# Mutating a nanobody against a Bacteroides regulator

The target is a putative transcriptional regulator from Bacteroides thetaiotaomicron, or possibly one domain of it.

Target sequence: MKDSTLQKLIDDLQQAVHTFFCTIDTGYVYPDEISGINHDIYSQINKLYDRQEEVMTTDQEAALCLALLMGYSVSMYANPEDEEKRKSVLVHSHRVLNSLPSSSLKHQLQDQLLKME

Starting nanobody: QVQLQESGGGLVQAGGSLRLSCAASGRTSSIFAIGWFRQAPGKEREFVATVYVPGGATVYADFVKGRFTLSRDNAKNMVYLQMNSLKPEDTAVYYCGAKAVIRERGLTYGRQYWGQGTQVTVSS

Folding the sequences together gives this model.
Amino acid sequence: MKDSTLQKLIDDLQQAVHTFFCTIDTGYVYPDEISGINHDIYSQINKLYDRQEEVMTTDQEAALCLALLMGYSVSMYANPEDEEKRKSVLVHSHRVLNSLPSSSLKHQLQDQLLKME
Amino acid sequence: QVQLQESGGGLVQAGGSLRLSCAASGRTSSIFAIGWFRQAPGKEREFVATVYVPGGATVYADFVKGRFTLSRDNAKNMVYLQMNSLKPEDTAVYYCGAKAVIRERGLTYGRQYWGQGTQVTVSS
């Protein structure tokens, strides 16, 4: 599909990060496999970041922030602008946390934020 | 849990060469990628080169254009950056950076570690 839904982009980035960790856990690998997966995560980060104004609910907004933070936690690619984007997502995540009711999603986002600060 | 120490920076004339070293210590078995970044005064830190520990694949920033070579001594937990054909625009503090896998309380995530940096100054 050329035009994926925002929710699909969120889910795909989370899955890509999980896949990255699973691949590392096998301990081994062909030379370009890990770098290829990491580059794909970087591409997914940027696609999702550029569409963050499309969130429809606070829950989706929180899931978007969580996915982006998970991506930034593993990405080794850093164009000069990437630090500004990462900082912006950190600020955004803190604002969303303040408006979330108690939930598994709130706890996950809170935990991810604490590990990245 | 991971400590990184850079060495090898200094002053060099344009066209010259330097070799940077990074020693990793602590819980180094959790490192999945290690490499070099640089930051000029007033600019954002930028990627230079990284090696992925599984498989050994190396990725370079476009501006490197074959001038820099990253290499690794796994037995010593050392990473090296050979910088040739240096230009004044390569002047920056060079940081060794590593990402490690952290697993705690049901979460798995990457954590970034940085060294203190080593100054490289290329005079015209």

In the starting model, the nanobody's A33, F37, T50, Y52 and K99 gather around M76, in a target loop. Its CDR1 meets target F20, I24 and V74, its CDR2 reaches target residues between V29 and N38, and its CDR3 covers target F21 and forms salt bridges to D25 and K115. Numbering runs sequentially along each chain, without an antibody scheme.

The structures, and every verdict on whether binding rises, falls or holds, come from computation rather than measurement. Each candidate is built from and compared with the incumbent, the best design so far. All mutations are in the nanobody.

1. What does T50L + R103N do? T50 in CDR2 rests against target M76, and R103 in CDR3 forms the salt bridge to target D25. The candidate scores below the starting design. It has no reliable pose, so its contacts are unknown. Leucine may crowd the methionine, and neutral asparagine cannot keep the charge pair, but either mutation could be responsible.

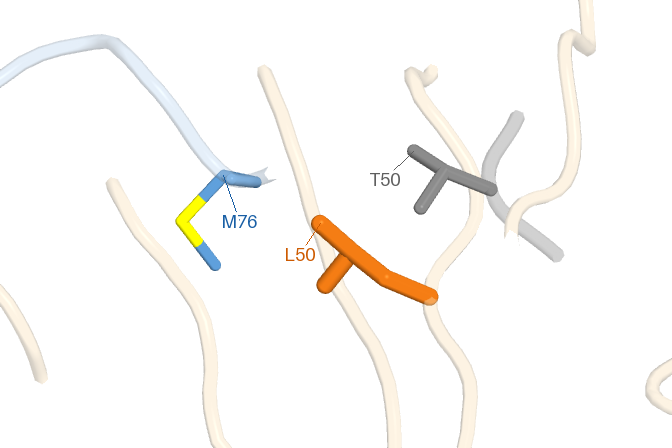
T50L beside target M76, with the old side chain in gray, the new one in orange and target residues in blue. Throughout, dashed lines are the polar contacts of just the one model drawn; the text goes by what most predictions agree on, which may be fewer bonds.

2. How does F32L + T108R fare? F32 in CDR1 sits against the target's hydrophobic F20, I24 and V74, while T108 in CDR3 touches target F21. The pair is expected to reduce affinity sharply, and the model cannot place the nanobody with confidence. Leucine may cover the patch less fully than a ring does, or a long, charged arginine may fit poorly beside F21.

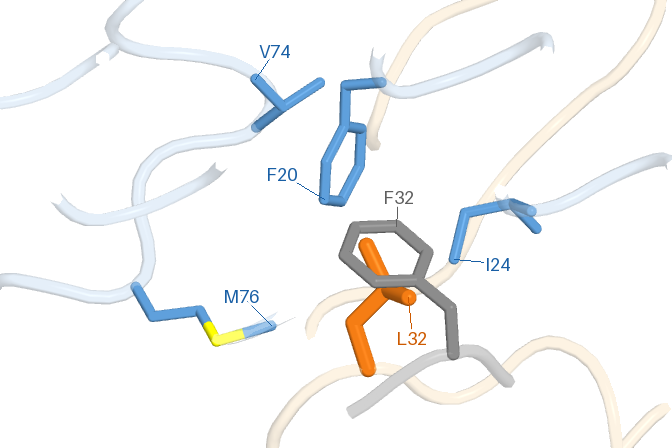
F32L with target F20, I24, V74 and M76.

3. What happens with K99M + R103H + E104Q, all in CDR3? K99 hydrogen-bonds to the backbone of target Y72, S73 and S75 and lies along S73, V74 and M76. R103 pairs with target D25, and E104 with target K115. Binding is predicted to be badly impaired, with no dependable pose. Methionine cannot donate lysine's hydrogen bonds, and both salt bridges probably go too, so no single loss can be blamed.

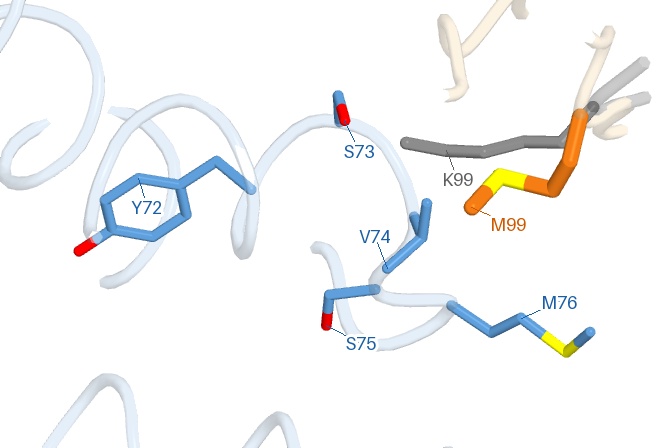
K99M with target Y72, S73, V74, S75 and M76.

4. What about E104Y alone? The CDR3 glutamate forms the salt bridge to target K115. This mutation is expected to hurt, and the resulting pose is uncertain. The likely reason is that a bulky, neutral tyrosine is a poor replacement for a negative charge facing a lysine.

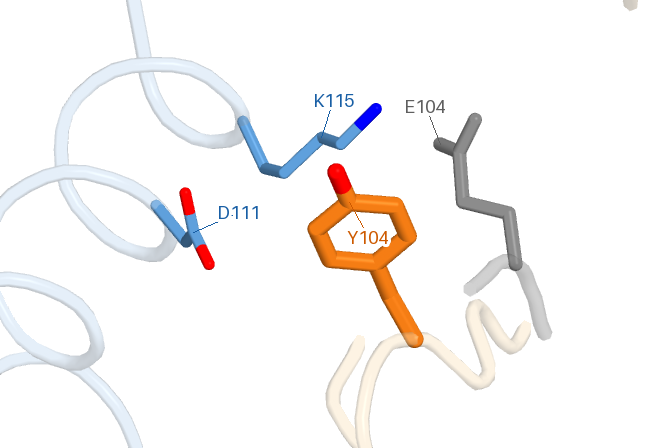
E104Y near target D111 and K115.

5. How does the interface respond to G110K? G110 in CDR3 only grazes target F21, S73 and V74. The candidate scores far below the incumbent and yields no trustworthy arrangement. Light contact need not mean spare room: glycine may let the loop pass close to the target, or adopt a backbone shape that other residues resist.

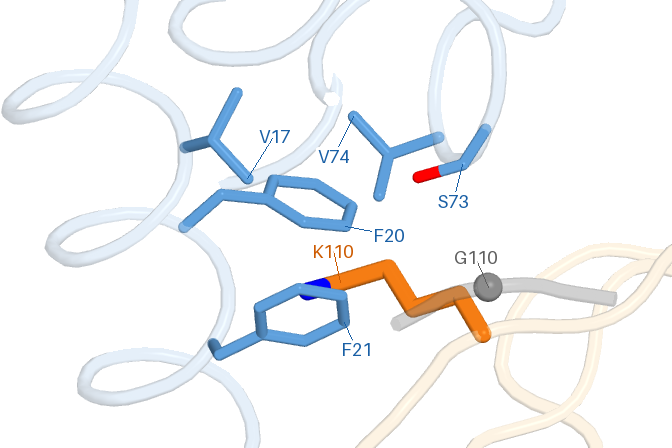
G110K overlaid on the earlier design's pose, with target V17, F20, F21, S73 and V74.

6. Where does F32Y + P54A + Q112E land? F32 occupies the target's F20, I24 and V74 patch, P54 in CDR2 touches target V29, and the nanobody's Q112 in CDR3 has no lasting contact. A large drop in affinity is predicted, and the pose is unresolved. Tyrosine may push a hydroxyl into nonpolar surroundings, though losing proline's rigidity or adding a charge could also contribute.

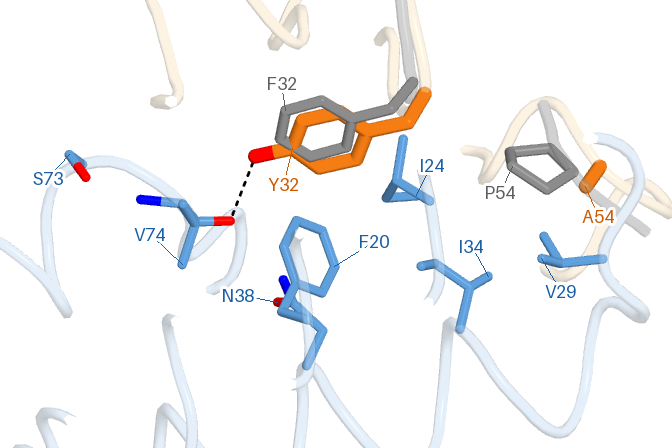
F32Y and P54A with target F20, I24, V29, I34, N38, S73 and V74.

7. What comes of Y52R + K99F? Y52 in CDR2 lies against target I34, S35, N38 and M76 and hydrogen-bonds to N38. K99 supplies the hydrogen bonds to the target backbone. Together the mutations are expected to hurt greatly, and no convincing complex emerges. Plausibly, both exchanges are mismatched: a charge replaces a well-seated ring, and a ring replaces a hydrogen-bond donor.

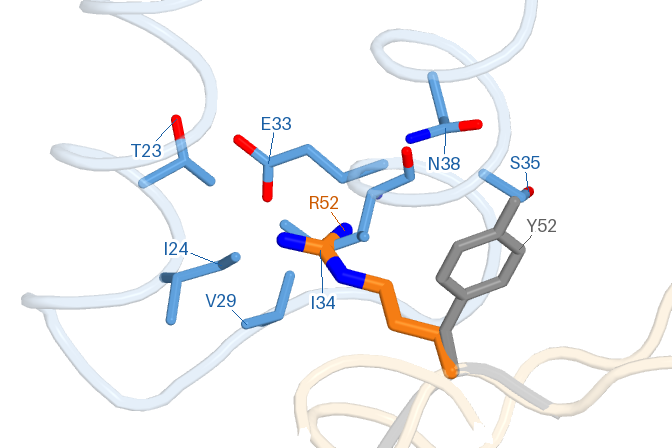
Y52R overlaid on the earlier design's pose, with target T23, I24, V29, E33, I34, S35 and N38.

8. And F32S by itself? The original ring contacts target F20, I24 and V74. This candidate scores far below the incumbent, without a settled pose. Small, polar serine probably leaves the hydrophobic patch uncovered. Because it is the only mutation, it shows that position 32 matters in the model, which the leucine and tyrosine combinations could only suggest.

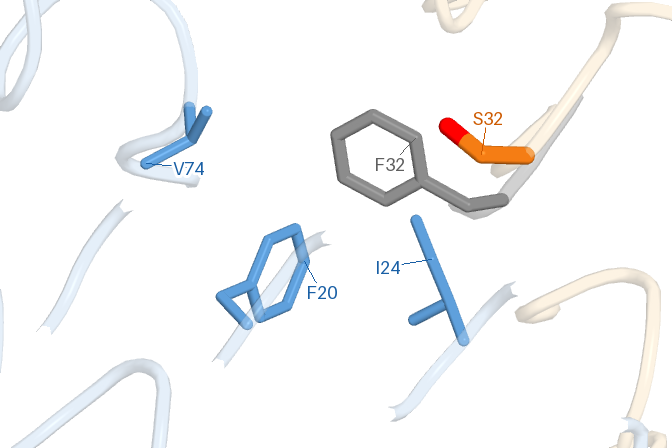
F32S with target F20, I24 and V74.

9. What is the effect of R103E + G110N? R103 pairs with target D25, and G110 brushes target F21, S73 and V74. The combination is predicted to impair binding severely, leaving the placement in doubt. Glutamate would face D25 with a like charge, and asparagine adds bulk where there was no side chain. Either could be enough.

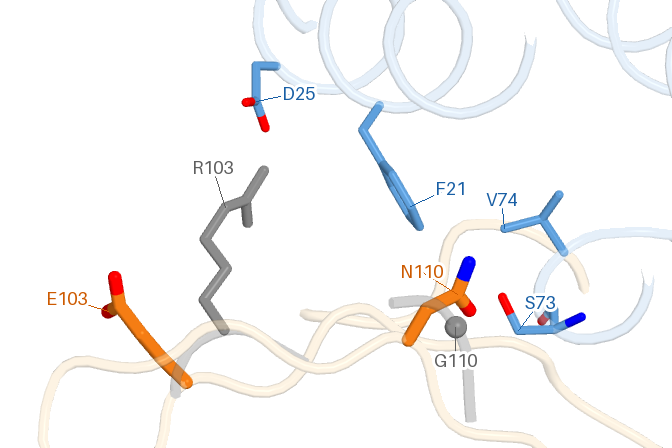
G110N and R103E overlaid on the earlier design's pose, with target F21, D25, S73 and V74.

10. How do two serines, G55S + G110S, compare? G55 in CDR2 makes slight contact with target V29 and P31, as G110 does with target F21, S73 and V74. Affinity is expected to fall steeply, and the model finds no firm pose. Even a small side chain may disturb one of these loops, although the pair does not reveal which.

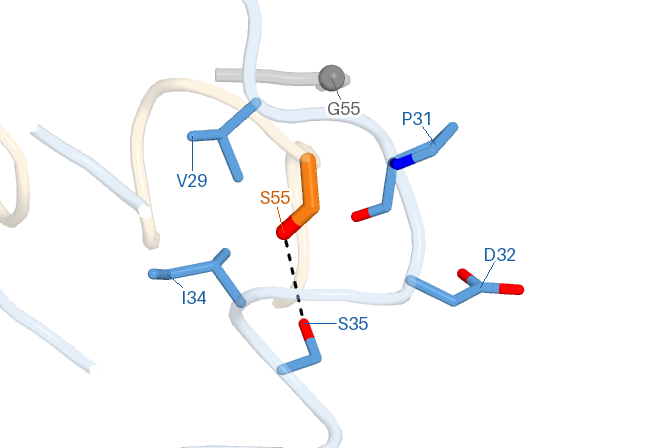
G55S with target V29, P31, D32, I34 and S35.

11. What does G110D bring? The glycine again starts in light contact with target F21, S73 and V74. The mutation is predicted to hurt badly, with no credible pose. Lysine and aspartate each score poorly here on their own, and the asparagine and serine combinations agree. That points to a need for glycine's size or flexibility, whatever the replacement's charge.

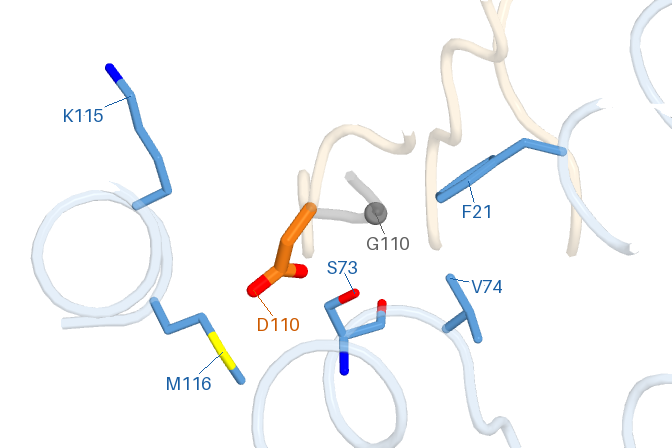
G110D overlaid on the earlier design's pose, with target F21, S73, V74, K115 and M116.

12. What follows from T50A + A57H + R105E? In CDR2, T50 touches target M76 and A57 touches target P31, while R105 in CDR3 has no consistent partner. The trio is expected to enhance affinity and becomes the incumbent. H57 lies against target D32 and S35 and hydrogen-bonds to S35. A50 only skims M76, E105 has no regular contact, and the nanobody's K99 loses its contact with target V74. Histidine's reach to a polar partner is a plausible benefit, but the three mutations are not tested separately.

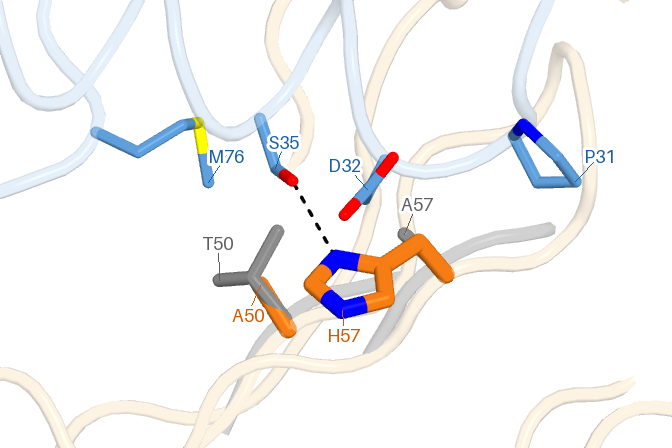
A57H and T50A with target P31, D32, S35 and M76.

13. How does G55R + H57A perform? G55 now just brushes target P31, and H57 contacts target D32 and S35, with its hydrogen bond to the serine. The candidate scores far below the incumbent and cannot be positioned reliably. Alanine gives up that bond, yet the starting design holds its pose with A57. Suspicion therefore also falls on arginine, which may strain or crowd the glycine's stretch of loop.

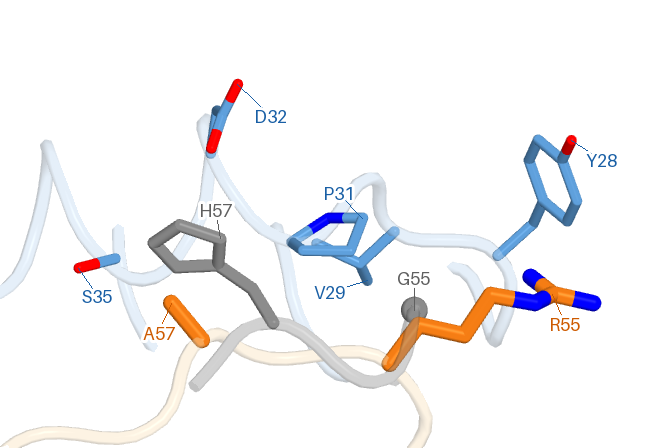
H57A and G55R with target Y28, V29, P31, D32 and S35.

14. What happens under Y52F + T108A? Y52 contacts target I34, S35, N38 and M76, with a hydrogen bond to N38, and T108 touches target F21. The pair is predicted to improve binding, and both mutations carry forward. F52 keeps all four neighbors without the hydrogen bond, and A108 still meets F21. The nanobody's A50 settles against target M76, and its K99 regains target V74. The ring at 52 seems to matter more than its hydroxyl, though the gain could come from either mutation.

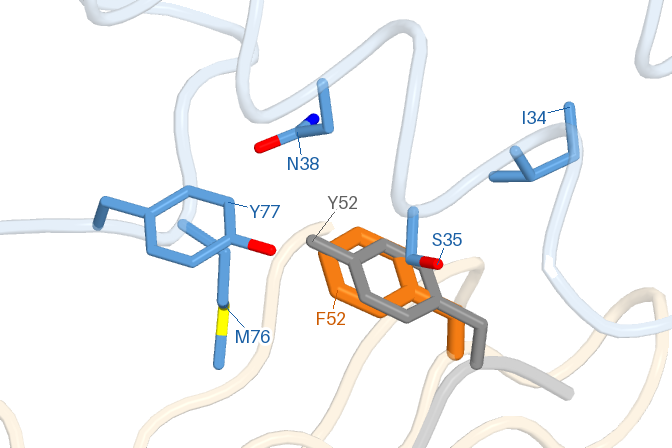
Y52F with target I34, S35, N38, M76 and Y77.

15. What difference does G56D make? This CDR2 glycine has no persistent contact with the target. The mutation is expected to help, and the candidate takes over as incumbent. D56 has no persistent contact either, and the neighboring H57 loses some close contact with target S35. The contacts do not explain the gain, although an effect on loop shape is possible.

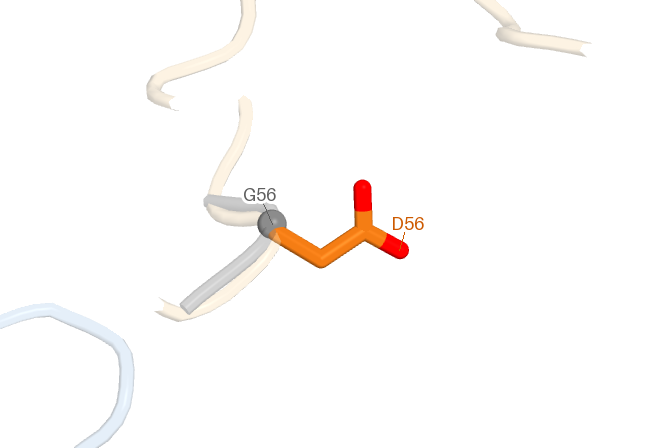
G56D, with no target residue close enough to be drawn.

16. How does V101T + A108T turn out? Both CDR3 residues touch target F21, and the second mutation restores the original threonine. The candidate scores above the incumbent and replaces it. Both threonines keep contact with F21. Elsewhere in CDR3, E104 regains its salt bridge to target K115, L107 also reaches K115, and the backbone of G110 hydrogen-bonds to target S73. The pair may seat the whole loop better, since threonine offers a hydroxyl while keeping a methyl group to lay against a ring.

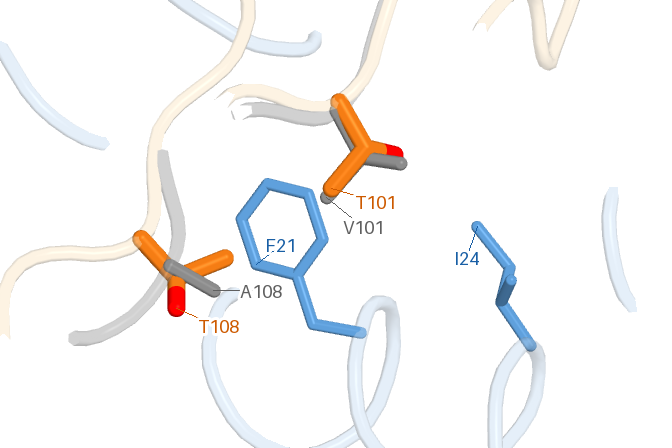
V101T and A108T with target F21 and I24.

17. What about P54A + Y109K? P54 in CDR2 now rests against target I34, and Y109 in CDR3 lies along target K115. The pair is expected to reduce affinity greatly and gives no clear pose, so it is dropped. Lysine would put a positive charge beside K115, while alanine may loosen CDR2. P54A appears in two poorly scoring candidates, but never alone.

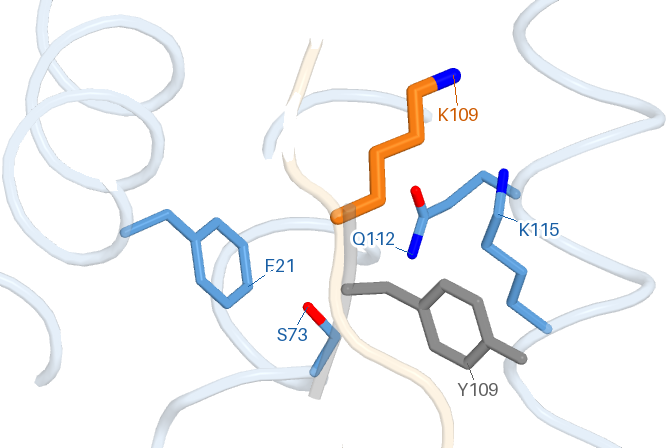
Y109K with target F21, S73, Q112 and K115.

The best design overall is candidate 16, which carries T50A + Y52F + G56D + A57H + V101T + R105E relative to the start. It scores far above the starting nanobody, and its interface is predicted with confidence.

Final nanobody: QVQLQESGGGLVQAGGSLRLSCAASGRTSSIFAIGWFRQAPGKEREFVAAVFVPGDHTVYADFVKGRFTLSRDNAKNMVYLQMNSLKPEDTAVYYCGAKATIREEGLTYGRQYWGQGTQVTVSS

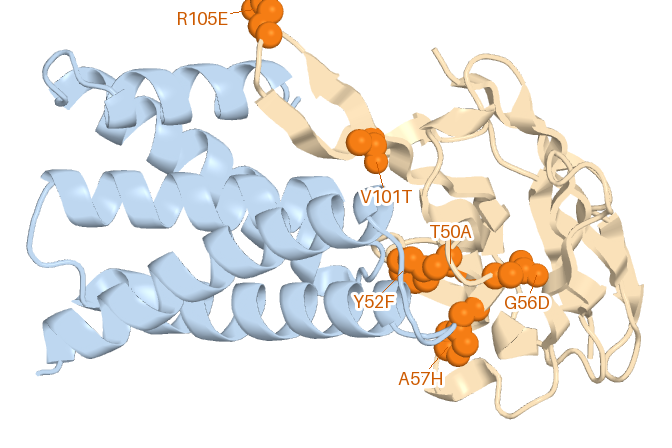
The final complex, with the target in pale blue, the nanobody in pale orange and side chains that differ from the start as orange spheres.

So what does this target want? The predictions favor nonpolar cover for its hydrophobic side chains. That means phenylalanine at nanobody position 32 against target F20, I24 and V74, and a ring at 52 joining A33, F37 and A50 around target M76. The best design meets target F21 with compact threonines at 101 and 108, and target Y77 with F47 and V59.

The favored polar residues have matching partners: K99 with the backbone of target Y72, S73 and S75, H57 with target S35, R103 with target D25, and E104 with target K115, which L107 and Y109 also flank. Among these, only E104 is tested alone. Aspartate at 56 is favored too, despite lacking a steady contact.

The clearest things to avoid, on these predictions, are a side chain at 110, a small polar residue at 32 and a neutral ring in place of the charge at 104. Evidence from combined mutations also argues, less firmly, for keeping P54 and G55, avoiding bulk at 50, and keeping like charges away from target D25 and K115.